Interviewer: How does a minibinder cover a greasy patch ringed by charges of both signs? That is the problem at this site on dihydrofolate reductase from Bacillaceae.

The target is: MISLIAAHGRDFVIGKDNWMPWELPRDLQFFKNKTLGKTIVMGRKTFESFKKPLKDRHHIVLTRQTDFTYPGVDVYHDIDTLKHVLKARHDEIMVIGGGEIYEQFLPIADRLYITYIDAAFLGDTYFPNYREAGFVETLKKQGIKDSDNQYDYYFIQYDRQ

The starting binder is: MVEELLEEFYELEEPTFEEARRYSELLAEELLREGASLREIARTAFRVLFNFVMHHSSEEEDEEALEAMAEVYRAYRRALQ

Backbone model:
Amino acid sequence: MISLIAAHGRDFVIGKDNWMPWELPRDLQFFKNKTLGKTIVMGRKTFESFKKPLKDRHHIVLTRQTDFTYPGVDVYHDIDTLKHVLKARHDEIMVIGGGEIYEQFLPIADRLYITYIDAAFLGDTYFPNYREAGFVETLKKQGIKDSDNQYDYYFIQYDRQ
Amino acid sequence: MVEELLEEFYELEEPTFEEARRYSELLAEELLREGASLREIARTAFRVLFNFVMHHSSEEEDEEALEAMAEVYRAYRRALQ
Repeated sequence: MISLIAAHGRDFVIGKDNWMPWELPRDLQFFKNKTLGKTIVMGRKTFESFKKPLKDRHHIVLTRQTDFTYPGVDVYHDIDTLKHVLKARHDEIMVIGGGEIYEQFLPIADRLYITYIDAAFLGDTYFPNYREAGFVETLKKQGIKDSDNQYDYYFIQYDRQ
Repeated sequence: MVEELLEEFYELEEPTFEEARRYSELLAEELLREGASLREIARTAFRVLFNFVMHHSSEEEDEEALEAMAEVYRAYRRALQ
């Protein structure tokens, strides 16, 4: 089962300068809770932004950089090979970005975990437009808005029909 | 100096919550001395607490870390007045 997890603002903005354009601590907790104990799939830039592998998650990095290696990380250089391997698995695989990785996996994803932030941000990276990709909203929970989480935001699950 | 503090924090093998909070404070103080914007200070503090939550904290520690993030942001927002 292949799931994408992302937070995006209006117009599908996910990032600026290799970092989120918002501060939303409750989304951090949501991301950890959804990914902990699972296999996570990402691009090289996303992996390097962590500074080291995330605890208690198995890392798969997809990169064209043929000399990239990191202890305990599975590296793939060919998207079709990786897709074939992941489709043969029966656990939930979490695709965590960045934008190019989301674009590559959206056509085969079974589920989307979207944190929708109802605000405009300046950005340079985007989540692919999934509105006509065959997903149906199956769960929506309003995020807690308080002095530390100052946006209207929602945790939304989409499942492929 | 800021870069050195970030590198020191990222190299900690199993930082405690207290260490993460202390480094967030040290970075904020140094950024303020360097004339960084309040947004830059908040973003850097968030990155430290992000690293702690994602790499080291238990489920019980998550709520404490989120509260510490809130305290950092409230302090910087007060300074914005």

Designer: It needs nonpolar side chains for the patch and compatible polar ones around it. The structures and binding effects here are all computed, not measured.

Interviewer: Would I regret ordering the binder mutations V53D and R77V?

Designer: Probably; predicted binding gets worse. Originally, V53's backbone hydrogen-bonds to target K32, and R77 to the backbone of target S147. The variant cannot be placed reliably, so contacts cannot tell us which mutation is responsible.

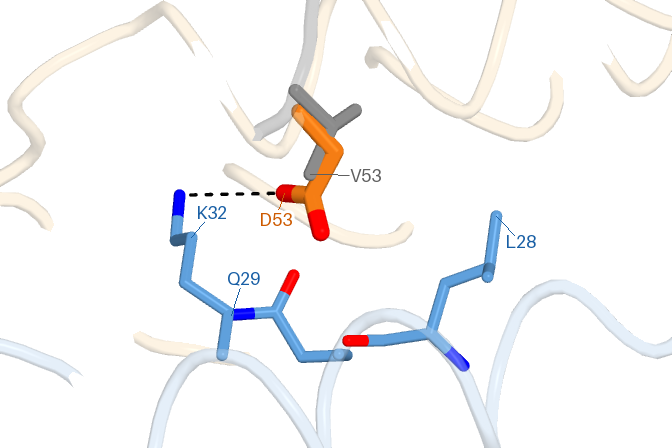
V53D near target L28, Q29 and K32, with the old side chain gray, the new one orange and target residues blue. Here and below, any dashes link polar atoms that lie close in one sampled model; the text follows the consensus of the predictions, so the two can differ.

Interviewer: Would E63Y with R77H bind weaker or stronger?

Designer: Probably neither; the prediction is roughly equal. Y63 rests against target R26, giving up a salt bridge to it and a hydrogen bond to target Q29, while H77 finds no stable partner. The starting design remains the current lead.

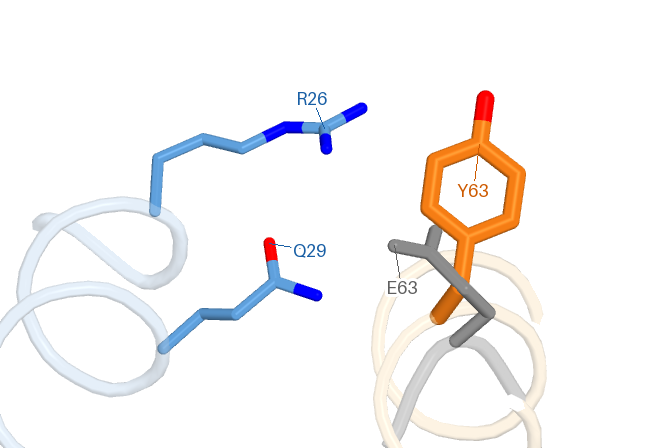
E63Y beside target R26 and Q29.

Interviewer: Can I order F17P with H55M without losing binding?

Designer: Yes, binding is expected to hold steady, though neither is kept. Position 17 makes no lasting target contact. M55 loses histidine's hydrogen bond to the target F50 backbone but still lies against target K52 and L54, which may suffice.

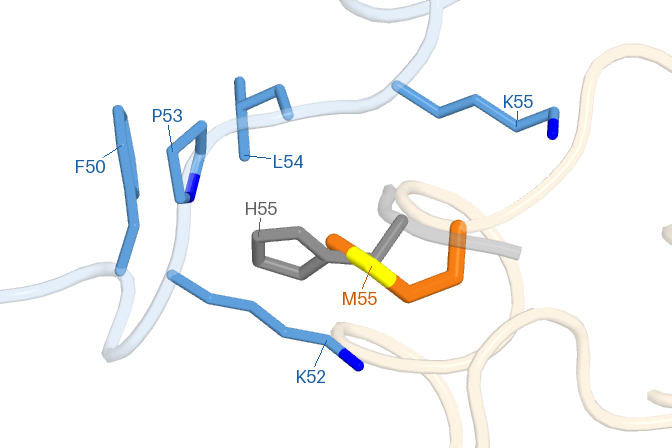
H55M beside target F50, K52 and L54.

Interviewer: Would I regret F50R with A70E?

Designer: No, predicted binding improves, and this becomes the current lead. Binder R50 keeps phenylalanine's contact with target L28 but leaves W19. Position 70 moves from touching target D148 to touching P25 and forming a salt bridge with R26. That charge pair plausibly helps, but neither mutation is tested alone.

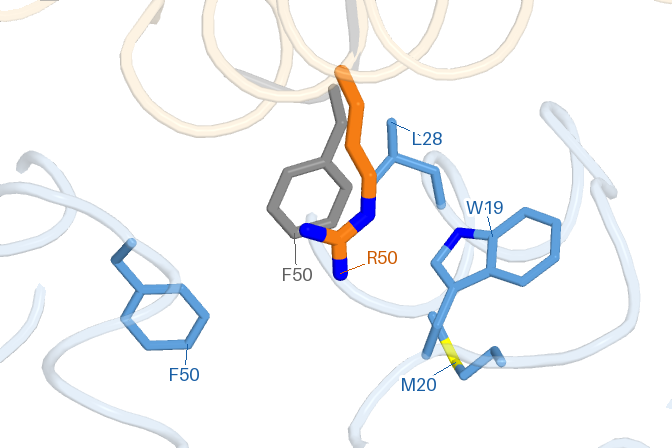
Binder F50R among target W19, L28 and F50.

Interviewer: Is M54L with Y73Q weaker or stronger than that?

Designer: Much stronger in the prediction, so both carry forward. Binder L54 keeps methionine's contacts with target L28, F31, F50 and L54, and its backbone bond to target R57. Y73 only grazes the target, whereas Q73 hydrogen-bonds to the target E23 backbone and meets P25. The gain could reflect that new anchor, leucine's less flexible shape, or both.

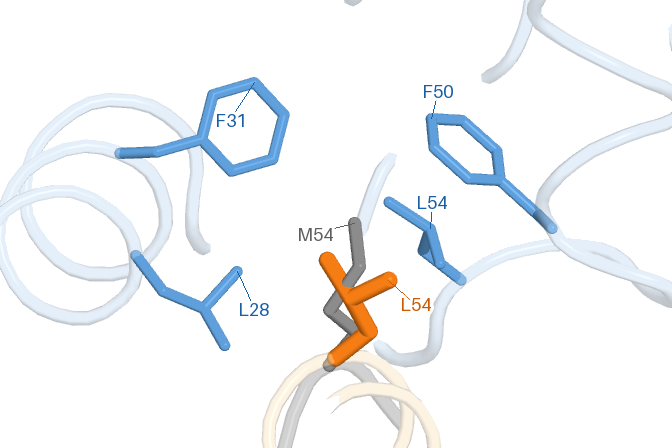
Binder M54L among target L28, F31, F50 and L54.

Interviewer: Can I safely add E59D and R77E?

Designer: No, modelled binding drops. Position 59 loses only a glancing contact with target N33. R77 lies against target D148 and bonds to its backbone, while E77 hardly reaches it. Repulsion between the acids is a reasonable guess.

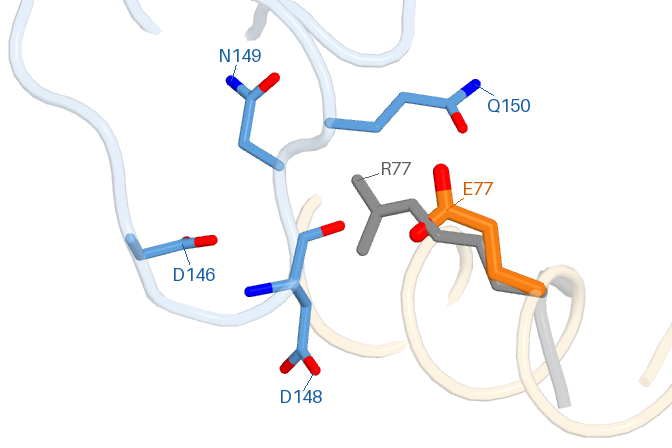
R77E near target D146, D148 and Q150.

Interviewer: Is H55Q with E59N an order I'd regret?

Designer: Not really; predicted binding is unchanged, and the current lead stays. Q55 hydrogen-bonds to the target backbone at K52 instead of F50, still touching target K52 and L54. N59 remains peripheral.

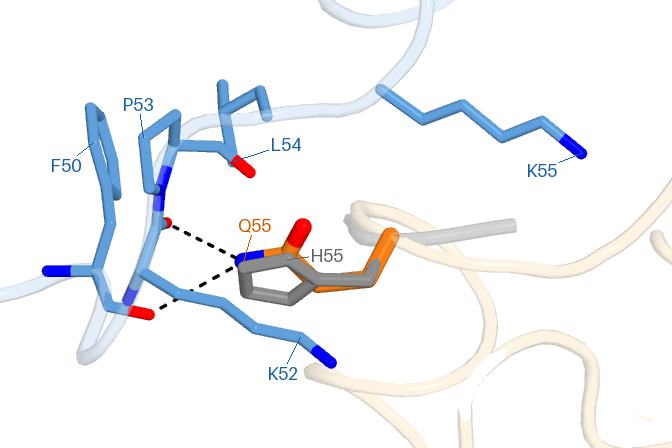
H55Q beside target F50, K52 and L54.

Interviewer: Which way does E13P with L66K move binding?

Designer: It is predicted to be far weaker. Position 13 brushes target K52 either way. L66, however, sits against target P25, R26 and Q29, and lysine replaces that packing with a positive charge near R26. That looks like the main cost.

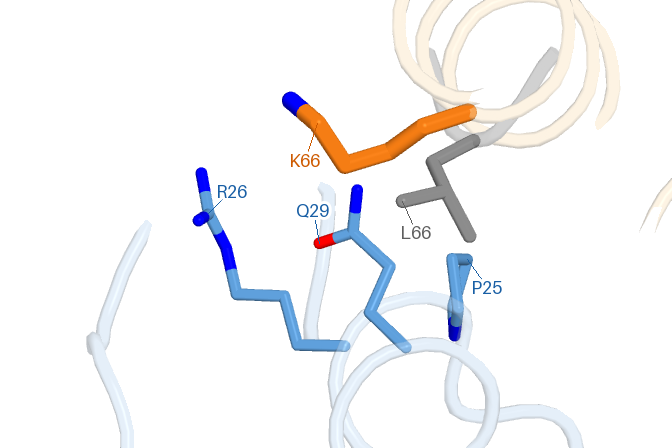
L66K beside target P25, R26 and Q29.

Interviewer: Can I order F46A with L54Y without worrying?

Designer: No, computed binding falls sharply. A46 keeps contact with target E23 but loses P25. Y54 has the same partners as leucine, so contacts alone say little about it. Tyrosine may be too bulky or polar for that hydrophobic patch, but the trial cannot separate the mutations.

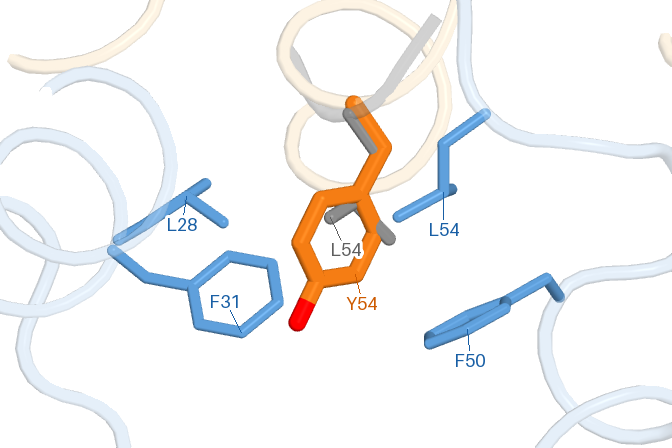
Binder L54Y among target L28, F31, F50 and L54.

Interviewer: Would I regret E70Y with R77Y?

Designer: Not really; binding is predicted to stay level, and neither is adopted. Y70 still touches target P25 without the R26 salt bridge, and Y77 leaves target D148 to skim M20. So that bridge appears replaceable.

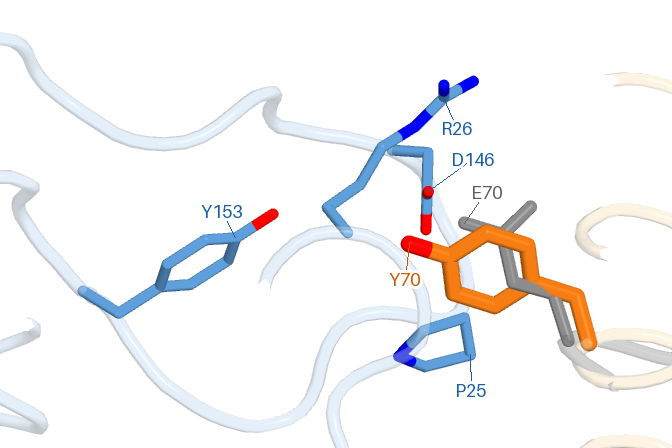
E70Y near target P25, R26 and D146.

Interviewer: Weaker or stronger with Y10W and M69I?

Designer: Far weaker, by prediction. W10 preserves tyrosine's contacts with target K51 and K52. I69 keeps target P25 but loses L28, and several other binder residues lose packing too. Branched isoleucine may lack methionine's reach, though tryptophan could also contribute.

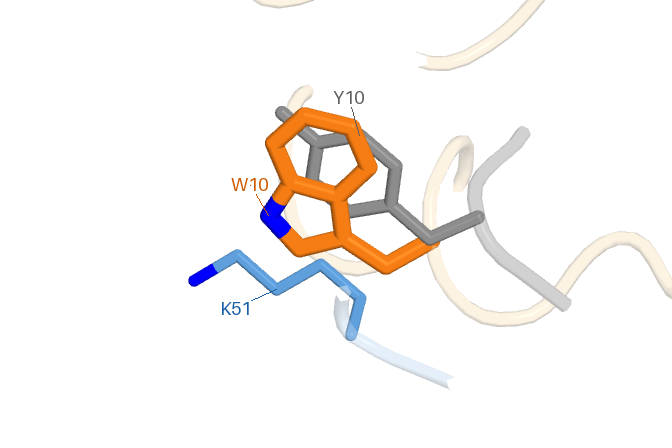
Y10W beside target K51.

Interviewer: Can I make Y76L and R77N without sacrificing binding?

Designer: Yes, it is expected to hold, leaving the current lead in place. Neither residue at 76 engages the target steadily, and N77 retains arginine's hydrogen bond to the target D148 backbone.

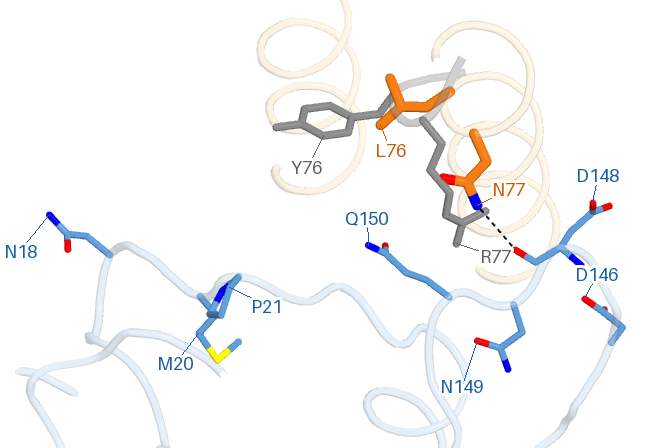
R77N and Y76L, with target M20, D148 and Q150.

Interviewer: Would I be sorry to order F46K with M69R?

Designer: Probably; predicted binding is much worse. K46 trades target P25 for W19, and R69 leaves target P25 and L28 for salt bridges with E23 and D148. The binder shifts, and its L54 loses contact with target L28 and R57. The new charge pairs seem to come at the expense of the central fit.

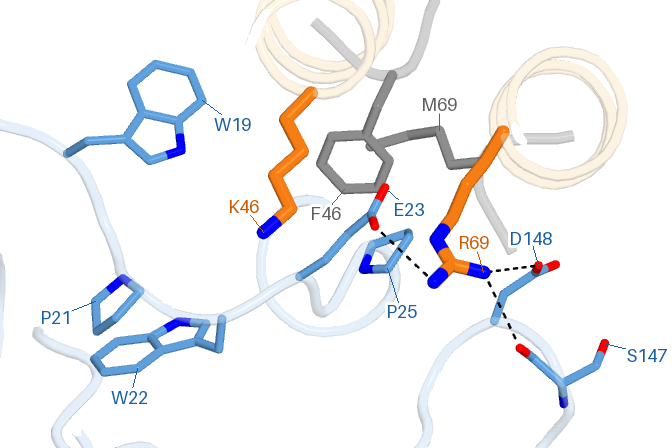
F46K and M69R near target W19, E23, P25 and D148.

Interviewer: Does F46M with H56A bind weaker or stronger?

Designer: Stronger, the model predicts, and both join the current lead. M46 keeps target E23 but not P25, A56 keeps the backbone hydrogen bond to target K32, and binder M69 gains contact with target E23. These small differences don't clearly explain the gain.

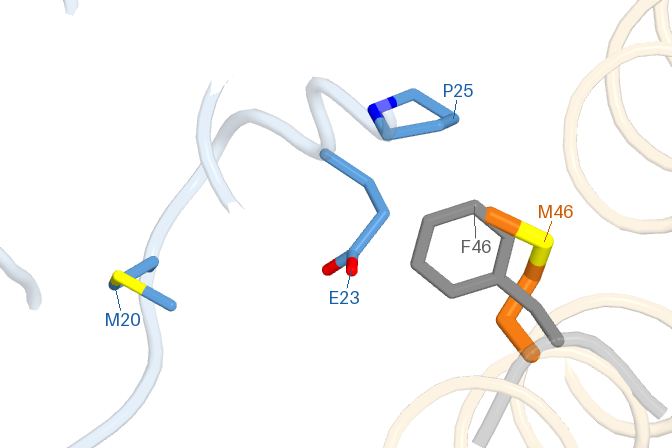
F46M near target M20, E23 and P25.

Interviewer: Is M46Y with H55Q safe for binding?

Designer: No, binding is expected to drop. Y46 adds a hydrogen bond to target E23, and Q55 again switches its bond from target F50 to K52. Meanwhile binder M69 loses target E23, and binder L54 loses target F50. Since H55Q is tolerated in an earlier trial, I suspect tyrosine, although the background differs.

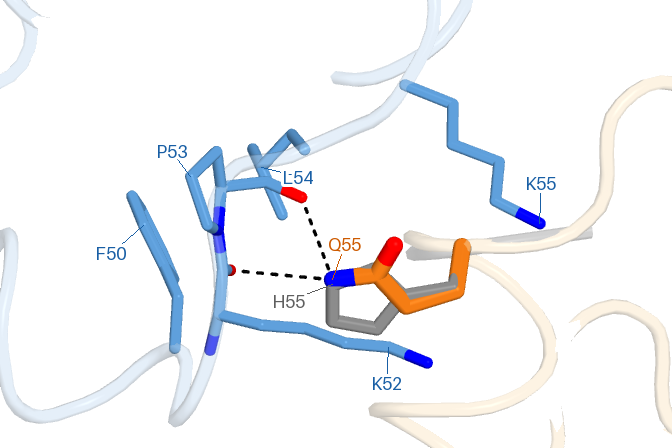
H55Q with target F50, K52 and L54.

Interviewer: Would I regret D62N with R74L?

Designer: Not really; computed binding is about the same, and neither is kept. N62 replaces a salt bridge to target K32 with hydrogen bonds to Q29 and K32. L74 loses salt bridges to target D146 and D148 but still leans on D148.

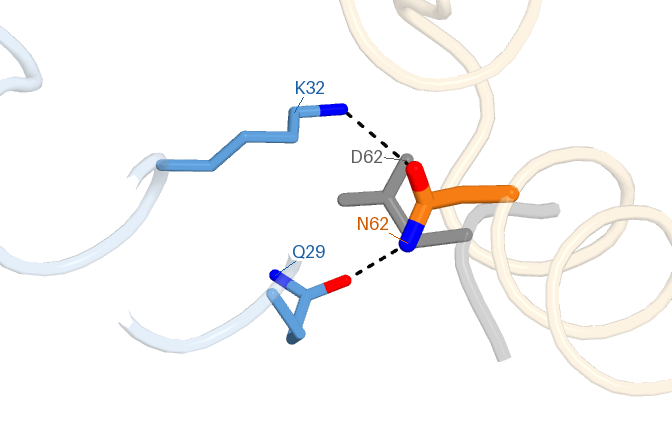
D62N beside target Q29 and K32.

Interviewer: Which design comes out best overall?

Designer: The one carrying F46M, F50R, M54L, H56A, A70E and Y73Q, predicted to bind far better than the start.

Its sequence is: MVEELLEEFYELEEPTFEEARRYSELLAEELLREGASLREIARTAMRVLRNFVLHASSEEEDEEALEAMEEVQRAYRRALQ

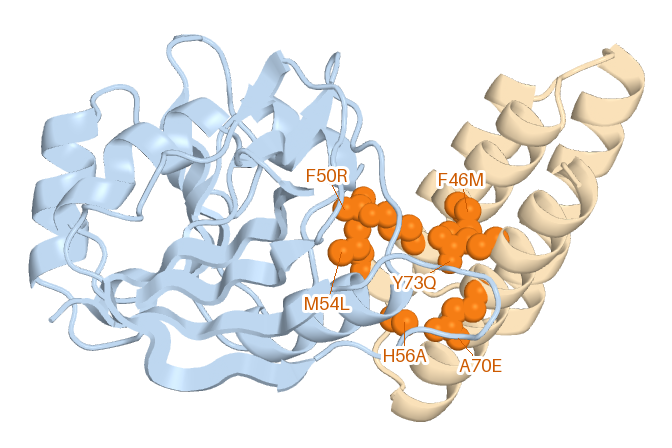
The final complex, with the target pale blue, the binder pale orange and side chains that differ from the start as orange spheres.

Interviewer: So what does this target want from a binder?

Designer: The predictions favor a nonpolar center on the binder's third and fourth helices: leucine at 54 against target L28, F31, F50 and L54, leucine at 66 over target P25, and methionine at 69 reaching target P25 and L28. Around target E23, they favor methionine at 46, arginine at 50 for a salt bridge and glutamine at 73 for a backbone hydrogen bond. Alanine suffices at 56, which bonds through its backbone. Binder positions 55, 62, 63, 70, 74 and 77 accept some substitutions, even at the cost of salt bridges.

Because the mutations come in pairs, single-position lessons are inferences. Still, the predictions argue against charge at 66 or 69, isoleucine at 69, tyrosine at 54, acids at 53 or 77, and alanine, lysine or tyrosine at 46. Above all, they favor preserving the central packing over adding polar contacts that disturb it.